# Tuning a nanobody against a Lachnospiraceae multidrug transporter

The surface this nanobody covers is part helix and part loop, with charged side chains scattered among hydrophobic ones. It belongs to a multidrug transporter from Lachnospiraceae, and the sequence here may be just one domain of that protein.

Target: MDIRKQDWKLFREKVPEWQELYMEKLLKQYIALLSDESSYASKRFWKLDEKIKKDKRTPGVQLQLDKSEMEIDTAHLIMDGAITLDDLSDFSKEFQDTVNSLIERFN

Starting nanobody: QVQLVESGGGSVQAGGSLRLSCAASGSTSSIAAMGWFRQAPGKEREGVAALNTYSGDTYYADSVKGRFTVSLDNAKNTVYLQMNSLKPEDTALYYCAARKAFTYPQIDPENYDYWGQGTQVTVSA

Predicted starting complex, target first:
């Protein structure tokens, strides 16, 4: 039985939901940025442009859906605040331990 | 929860054209990509063309680049494949597929979760 194949199937099922929830969080940040009337309209506009450009490079917004990157992508999702370790409860222990190790290494 | 229905297959002579359609229904607002795949007898299913529905970015297999065009009608949740300059080698069962995850453009069948029943395309020499 290939436990990693099971984790990969679960990852593919979870990622769309995780991405949708994370983009809700980002939309709230954009609304707050745009609502800050202490900053000129032009500055708010270009801050939004820069923030969207950065956010598009994160796995919570879009990723290279690749089995070999599954654990690294998950670690980044946690570090970005898109998900928590609790969201991994249905994944194998090996997967959870690997993701934990990656988070420790990246910090 | 996403259903895909292909149409437009048929028989043509080499050099001819066909247009395939794939209508999506169900939870279509959650579809991030749609694409076309094909399988000839005795061969593995291969990617032909796909697009990301939110950006319009497209990807084509080298074997069809310049001859096939994928497009989307967002209002109808329908993806099309315009196939021009058809060759006998294009003979296959053509499948529509969809993916919910937001990814960079690609046509790897392993990344698509919803599949249609297929429509036959036959190209005579």
């Amino acid at each position: 039985m290939d436990i990693r194949k099971q984790d990969w199937k679960l990852f593919r099922e979870k990622v769309p939901e995780w991405q949708e929830l994370y983009m809700e969080k980002l939309l709230k940040q954009y609304i707050a940025l745009l609502s800050d009337e202490s900053s000129y309209a032009s500055k708010r506009f270009w801050k939004l442009d820069e923030k969207i450009k950065k956010d598009k490079r994160t796995p919570g917004v879009q990723l290279q859906l690749d089995k070999s990157e599954m654990e690294i992508d998950t670690a980044h999702l946690i570090m970005d605040g898109a998900i928590t370790l609790d969201d991994l409860s249905d994944f194998s222990k090996e997967f959870q331990d690997t993701v934990n190790s990656l988070i420790e290494r990246f910090n | 929860q996403v259903q895909l229905v292909e149409s437009g297959g048929g028989s043509v002579q080499a050099g001819g054209s066909l247009r395939l359609s794939c209508a999506a229904s169900g939870s279509t607002s959650s579809i991030a990509a749609m694409g076309w795949f094909r399988q000839a007898p005795g061969k593995e299913r291969e990617g032909v063309a796909a697009l990301n529905t939110y950006s319009g970015d497209t990807y084509y297999a080298d074997s069809v680049k310049g001859r096939f065009t994928v497009s989307l009608d967002n209002a109808k949740n329908t993806v099309y494949l315009q196939m021009n300059s058809l060759k006998p080698e294009d003979t296959a069962l053509y499948y529509c597929a969809a993916r919910k995850a937001f990814t960079y453009p690609q046509i790897d069948p392993e990344n698509y979760d919803y599949w249609g029943q297929g429509t036959q395309v036959t190209v005579s020499a």

Residues are numbered sequentially along each chain, with no antibody scheme. However believable they look, all the structures and binding effects here are computed, not measured.

At the start, the binder's third variable loop, CDR3, lies across target helix residues R12, P16, Q19 and M23 and target loop residues Q62 to L65. Each design mutates the template, meaning the best design so far.

## S to N at position 55, D to N at 108, N to A at 111

Problem: What comes of one mutation in CDR2 and two in CDR3?

Solution: Together they are expected to enhance affinity, and this design becomes the template. D108 had no steady contact, whereas N108 hydrogen-bonds to target D66 and the backbone of target L65. Removing a negative charge near D66 plausibly helps, though no mutation is isolated. A111 rests against target L65 as N111 did, and position 55 stays unengaged.

Elsewhere, binder Q106 meets target Q64, and binder A101 leaves target P16. Binder E110 gains a backbone hydrogen bond to target W8 but nears the like-charged target D66.

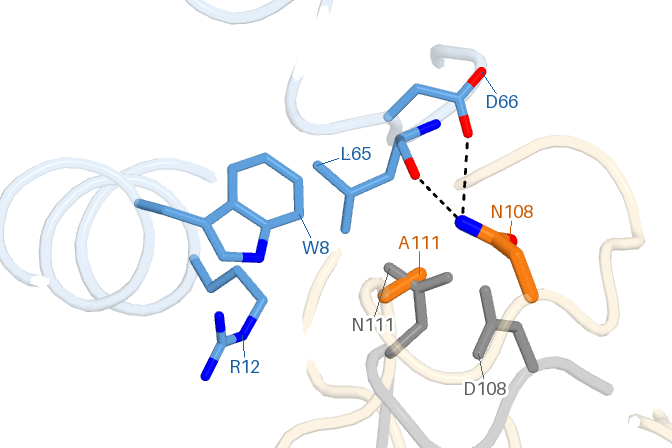
N to A at 111 and D to N at 108 beside target W8, R12, L65 and D66, with old side chains gray, new ones orange and target residues blue. Here and below, any dashes link polar atoms that lie close in one sampled model; the text goes by what most predictions agree on, which may be fewer bonds.

## D to Q at position 113

Problem: What happens when this CDR3 acid becomes a neutral amide?

Solution: The mutation is expected to reduce affinity sharply, so the template stands. D113 forms a salt bridge with target R12, while the Q113 design has no reliable placement on the target. The charge pairing probably anchors this end of CDR3.

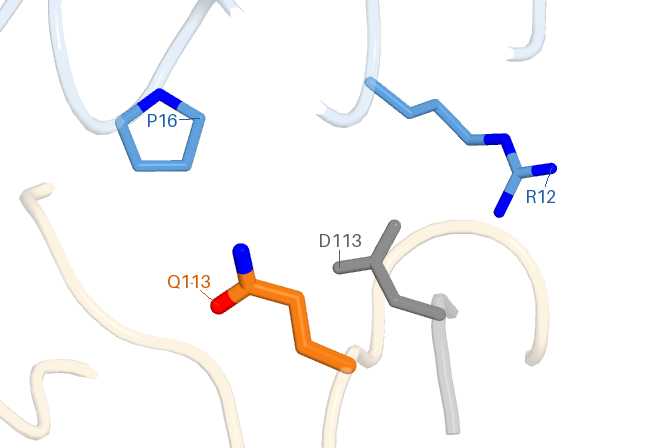
D to Q at 113, near target R12 and P16.

## R to L at position 99

Problem: How does leucine compare with arginine early in CDR3?

Solution: Leucine is expected to enhance affinity and joins the template. R99 only grazes target L65, and L99 has no lasting target contact, so the contacts leave this gain unexplained.

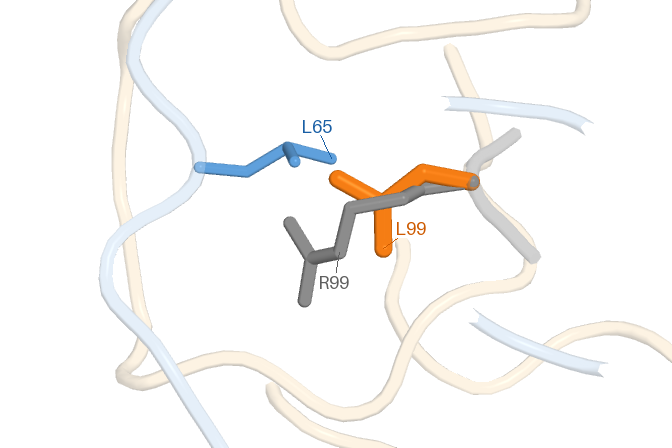
R to L at 99, with target L65.

## F to T at position 102, T to Y at 103, A to V at 111

Problem: What if one CDR3 side chain shrinks while two grow?

Solution: A large reduction in affinity is expected, and the template is kept. In the template, F102 lies against target Q19 and M23, T103 against target L63 and L65, and A111 against target L65. The new design cannot be placed with confidence. Lost aromatic packing or crowding around L65 could each be responsible.

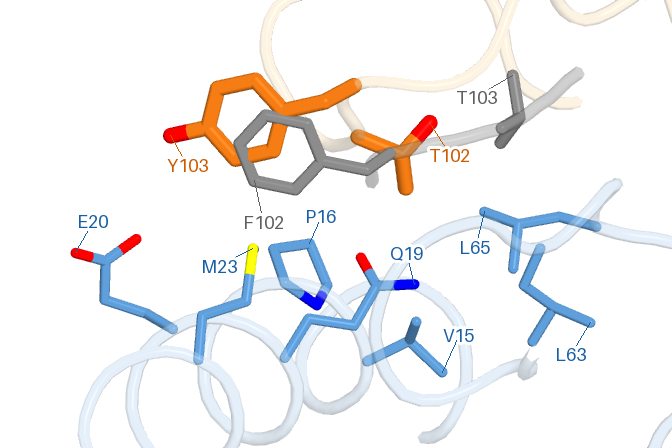
F to T at 102 and T to Y at 103, among target residues including Q19, M23, L63 and L65.

## F to L at position 102, N to D at 108, A to D at 111

Problem: How does CDR3 respond to a leucine and two aspartates?

Solution: This combination is expected to reduce affinity greatly and is dropped. No dependable binding geometry emerges. The mutations replace the ring that meets target M23, along with the amide and methyl group that meet target L65. The new acids might be repelled by target D66, but their share of the loss is unknown.

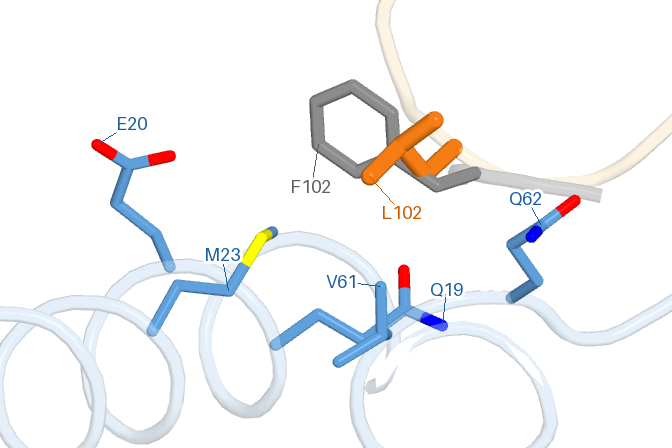
F to L at 102, with target Q19, E20, M23, V61 and Q62.

## A to S at position 32

Problem: Does an added hydroxyl in CDR1 matter?

Solution: Affinity is expected to stay about the same, and the template is unchanged. Neither A32 nor S32 holds a steady target contact, which fits the neutral result.

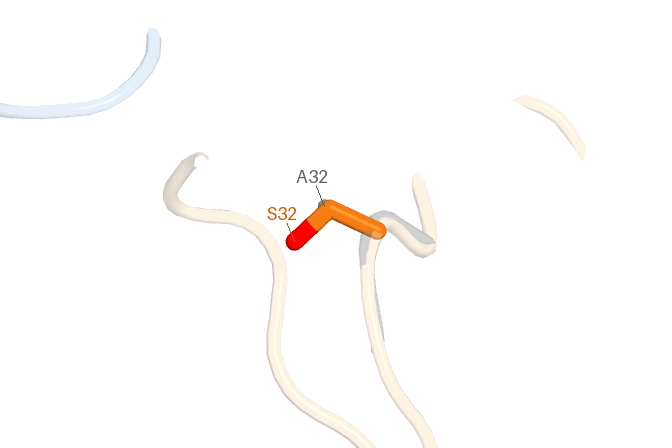
A to S at 32, with no target residue close enough to draw.

## Y to V at position 104

Problem: What follows when a small branched side chain replaces this CDR3 aromatic?

Solution: Valine is expected to reduce affinity, so Y104 stays. Both residues touch target Q62 and Q64 and share a backbone-to-backbone hydrogen bond with target L63. Valine, however, loses the packing against L63, suggesting that it covers too little of the target loop.

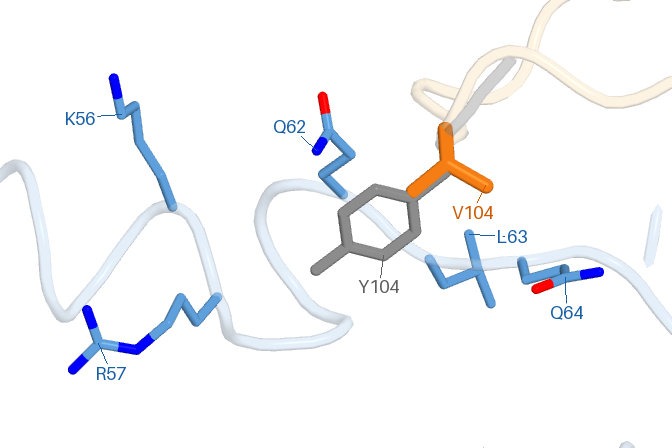
Y to V at 104, with target K56, R57 and Q62 to Q64.

## S to I at position 30, A to S at 32, Y to F at 54

Problem: What do two CDR1 mutations and one in CDR2 do together?

Solution: Enhanced affinity is expected, and all three enter the template. Positions 30 and 32 have no steady target contact before or after. Y54 hydrogen-bonds to target Q62, which F54, lacking the hydroxyl, merely brushes. Meanwhile, binder K100 gains a salt bridge with target E13. The benefit may therefore be indirect, and no single mutation can claim it.

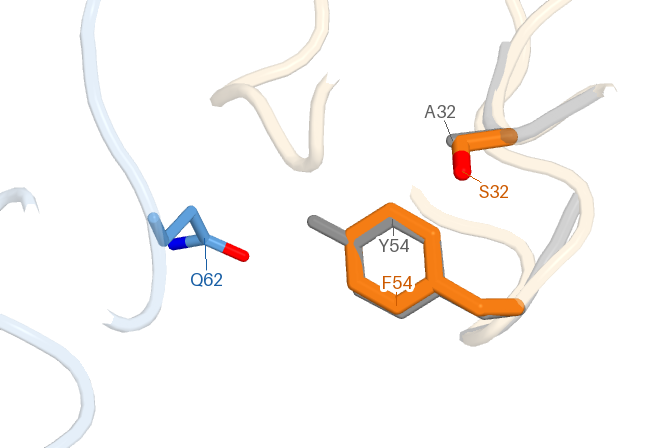
Y to F at 54 and A to S at 32, with target Q62.

## K to L at position 100

Problem: What is the effect of trading this CDR3 charge for a hydrophobic side chain?

Solution: The trade is expected to reduce affinity, and the template retains K100. Leucine still rests on target P16, and binder A101 now does too, but the salt bridge with target E13 disappears. The extra packing apparently cannot make up for it.

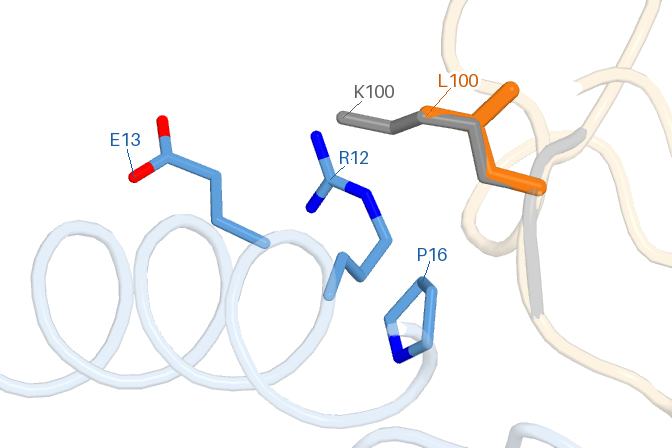
K to L at 100, beside target R12, E13 and P16.

## N to S at position 55, F to N at 102, Y to W at 104

Problem: What if a CDR2 serine returns while two CDR3 aromatics change?

Solution: The design is expected to reduce affinity substantially and is set aside. N102 preserves the backbone hydrogen bonds to target Q19 and L63 and adds a bond to the backbone of target V61, but loses the packing against target Q19 and M23. W104 holds target Q62 and L63 while losing Q64. Position 55 gives up a faint touch on target Q62, and binder A101 picks up target P16. Lost packing seems to outweigh these additions, though the mutations' effects cannot be separated.

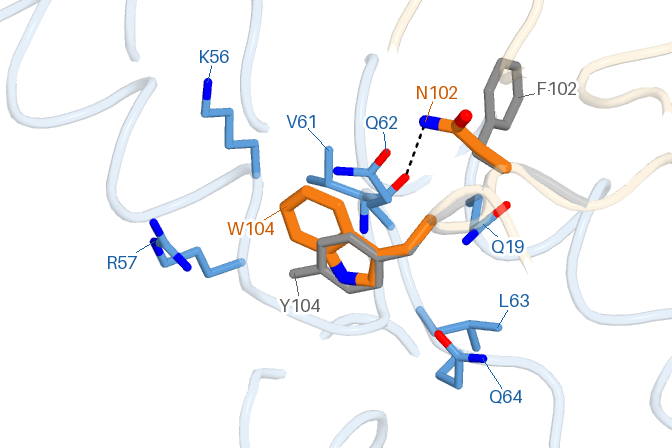
F to N at 102 and Y to W at 104, with target residues including Q19 and V61 to Q64.

## T to Y at position 103, Q to H at 106, Y to H at 112

Problem: How do a tyrosine and two histidines fare in CDR3?

Solution: They are expected to reduce affinity steeply, and none is kept. In the template, T103 sits against target L63 and L65, and Y112 skims target R12. Binder Q106 lies along target Q64 and L65 and hydrogen-bonds to the L65 backbone. The mutant has no trustworthy modelled position, perhaps because rigid rings fit poorly against the target loop.

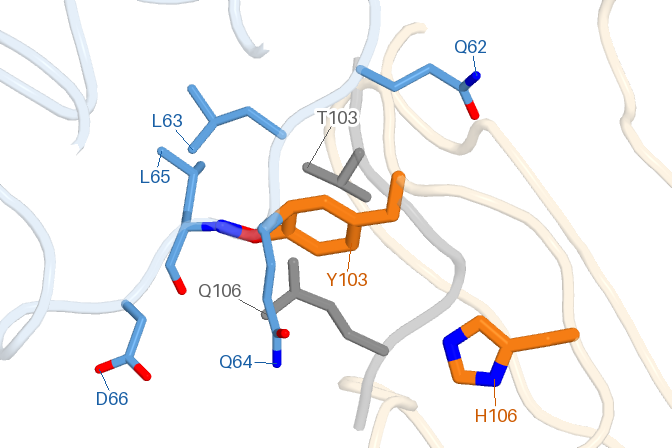
T to Y at 103 and Q to H at 106, along target Q62 to D66.

## N to L at position 108

Problem: What changes when this CDR3 amide becomes a hydrocarbon of similar size?

Solution: Greatly reduced affinity is expected, so N108 remains. Its amide hydrogen-bonds to target D66 and the backbone of target L65. Leucine's side chain can do neither, which likely explains why no convincing complex is predicted.

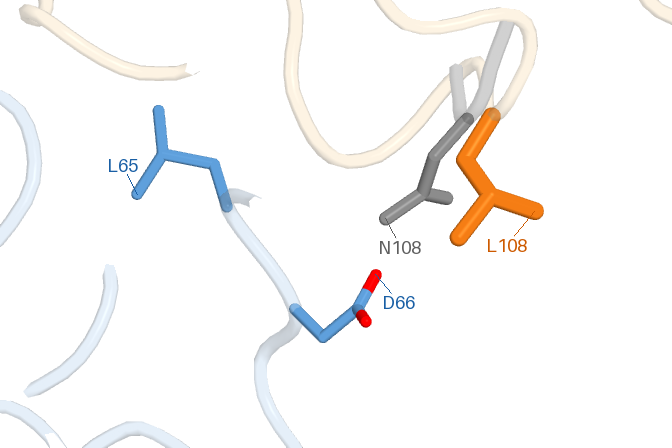
N to L at 108, laid onto the earlier design's pose beside target L65 and D66.

## F to L at position 102

Problem: What does leucine do at this CDR3 position on its own?

Solution: It is expected to reduce affinity, and F102 stays. L102 keeps the backbone hydrogen bonds and the packing against target Q19 but no longer reaches target M23, although binder A101 gains target P16. The larger ring probably suits methionine's nonpolar side chain better. The loss is milder than when aspartates at 108 and 111 came along, hinting that they added harm, though the template differed then.

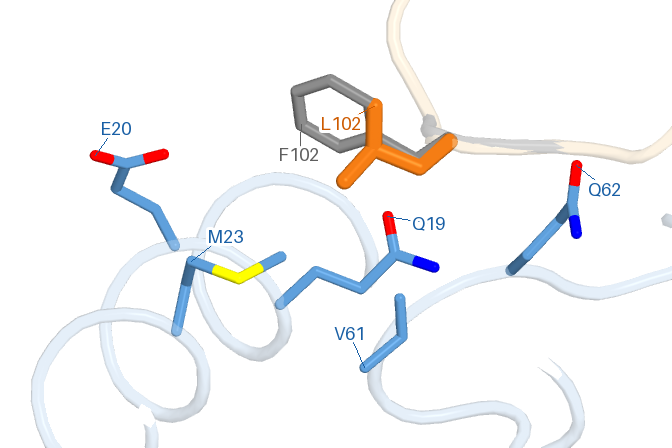
F to L at 102, among target Q19, E20, M23, V61 and Q62.

## F to K at position 102, Y to A at 104, Q to R at 106

Problem: Where do two positive charges and an alanine take CDR3?

Solution: The expected result is a severe reduction in affinity, and the template holds. The binder's placement becomes uncertain. Gone are the rings that cover target Q19, M23 and Q62 to Q64, as well as the amide that bonds to target L65. Any of these losses could contribute.

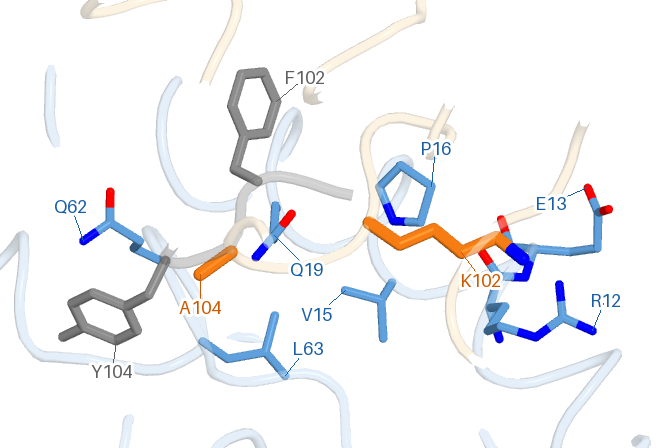
F to K at 102 and Y to A at 104, laid onto the earlier design's pose near target residues including P16, Q19, Q62 and L63.

## Y to W at position 104, Q to I at 106, D to Y at 113

Problem: How does a more hydrophobic CDR3 perform?

Solution: It is expected to reduce affinity by a wide margin and is not adopted. No reliable arrangement is found for the complex. Tyrosine cannot reproduce the salt bridge from D113 to target R12, nor isoleucine the side-chain hydrogen bonding of Q106. Tryptophan may also fit target Q62 to Q64 less well, but the causes remain entangled.

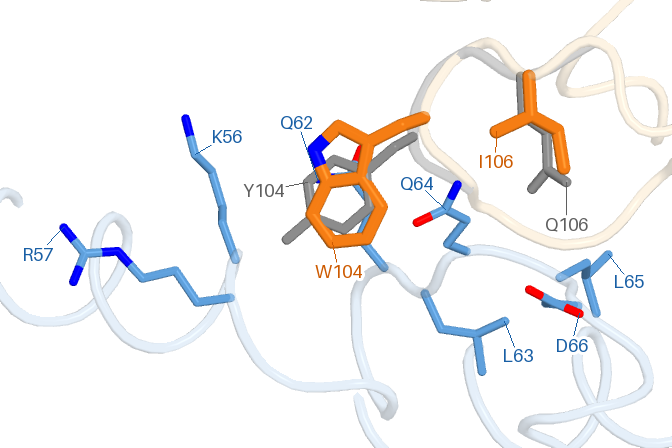
Y to W at 104 and Q to I at 106, with target K56, R57 and Q62 to D66.

## Q to T at position 106

Problem: What if this CDR3 side chain stays polar but gets shorter?

Solution: Shortening it is expected to reduce affinity, so the template keeps Q106. Threonine scarcely reaches target Q64 and loses both the packing and the hydrogen bond with target L65. Binder T103 also leaves target L63, and binder N108 loses its bond to the L65 backbone. Glutamine's reach may thus steady its neighbours too.

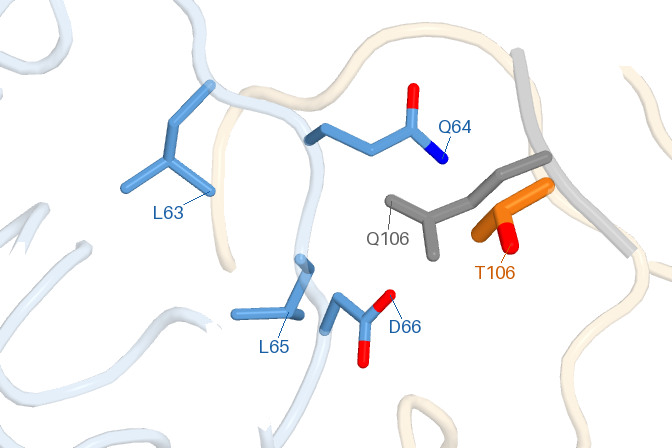
Q to T at 106, beside target L63 to D66.

## The final design

The best design overall: QVQLVESGGGSVQAGGSLRLSCAASGSTSIISAMGWFRQAPGKEREGVAALNTFNGDTYYADSVKGRFTVSLDNAKNTVYLQMNSLKPEDTALYYCAALKAFTYPQINPEAYDYWGQGTQVTVSA

It carries S to I at position 30, A to S at 32, Y to F at 54, S to N at 55, R to L at 99, D to N at 108 and N to A at 111. Together these are expected to enhance affinity greatly over the start, and the interface is predicted with confidence.

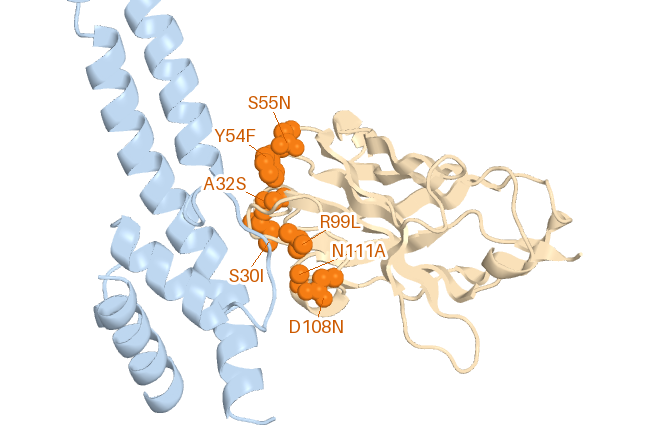
The whole final complex, with the target pale blue, the binder pale orange and side chains that differ from the start as orange spheres.

## What this target wants from a binder

The predictions favor an interface carried by CDR3. At its centre, F102 covers target Q19 and M23, Y104 covers target Q62 to Q64, and both pair their backbones with target L63. Neutral amides suit positions 106 and 108, where they hydrogen-bond to the backbone of target L65. The target helix calls for complementary charges, with K100 facing target E13 and D113 facing target R12.

Small residues, T103 and A111, sit against target L65, though the case for keeping them small rests on combined mutations. L99 and the grouped mutations at 30, 32 and 54 are also favored, without any steady target contact of their own.

The predictions argue against shrinking the central aromatics, neutralizing either salt bridge, shortening Q106 or making position 108 hydrophobic. More tentatively, they also disfavor new acids at 108 and 111.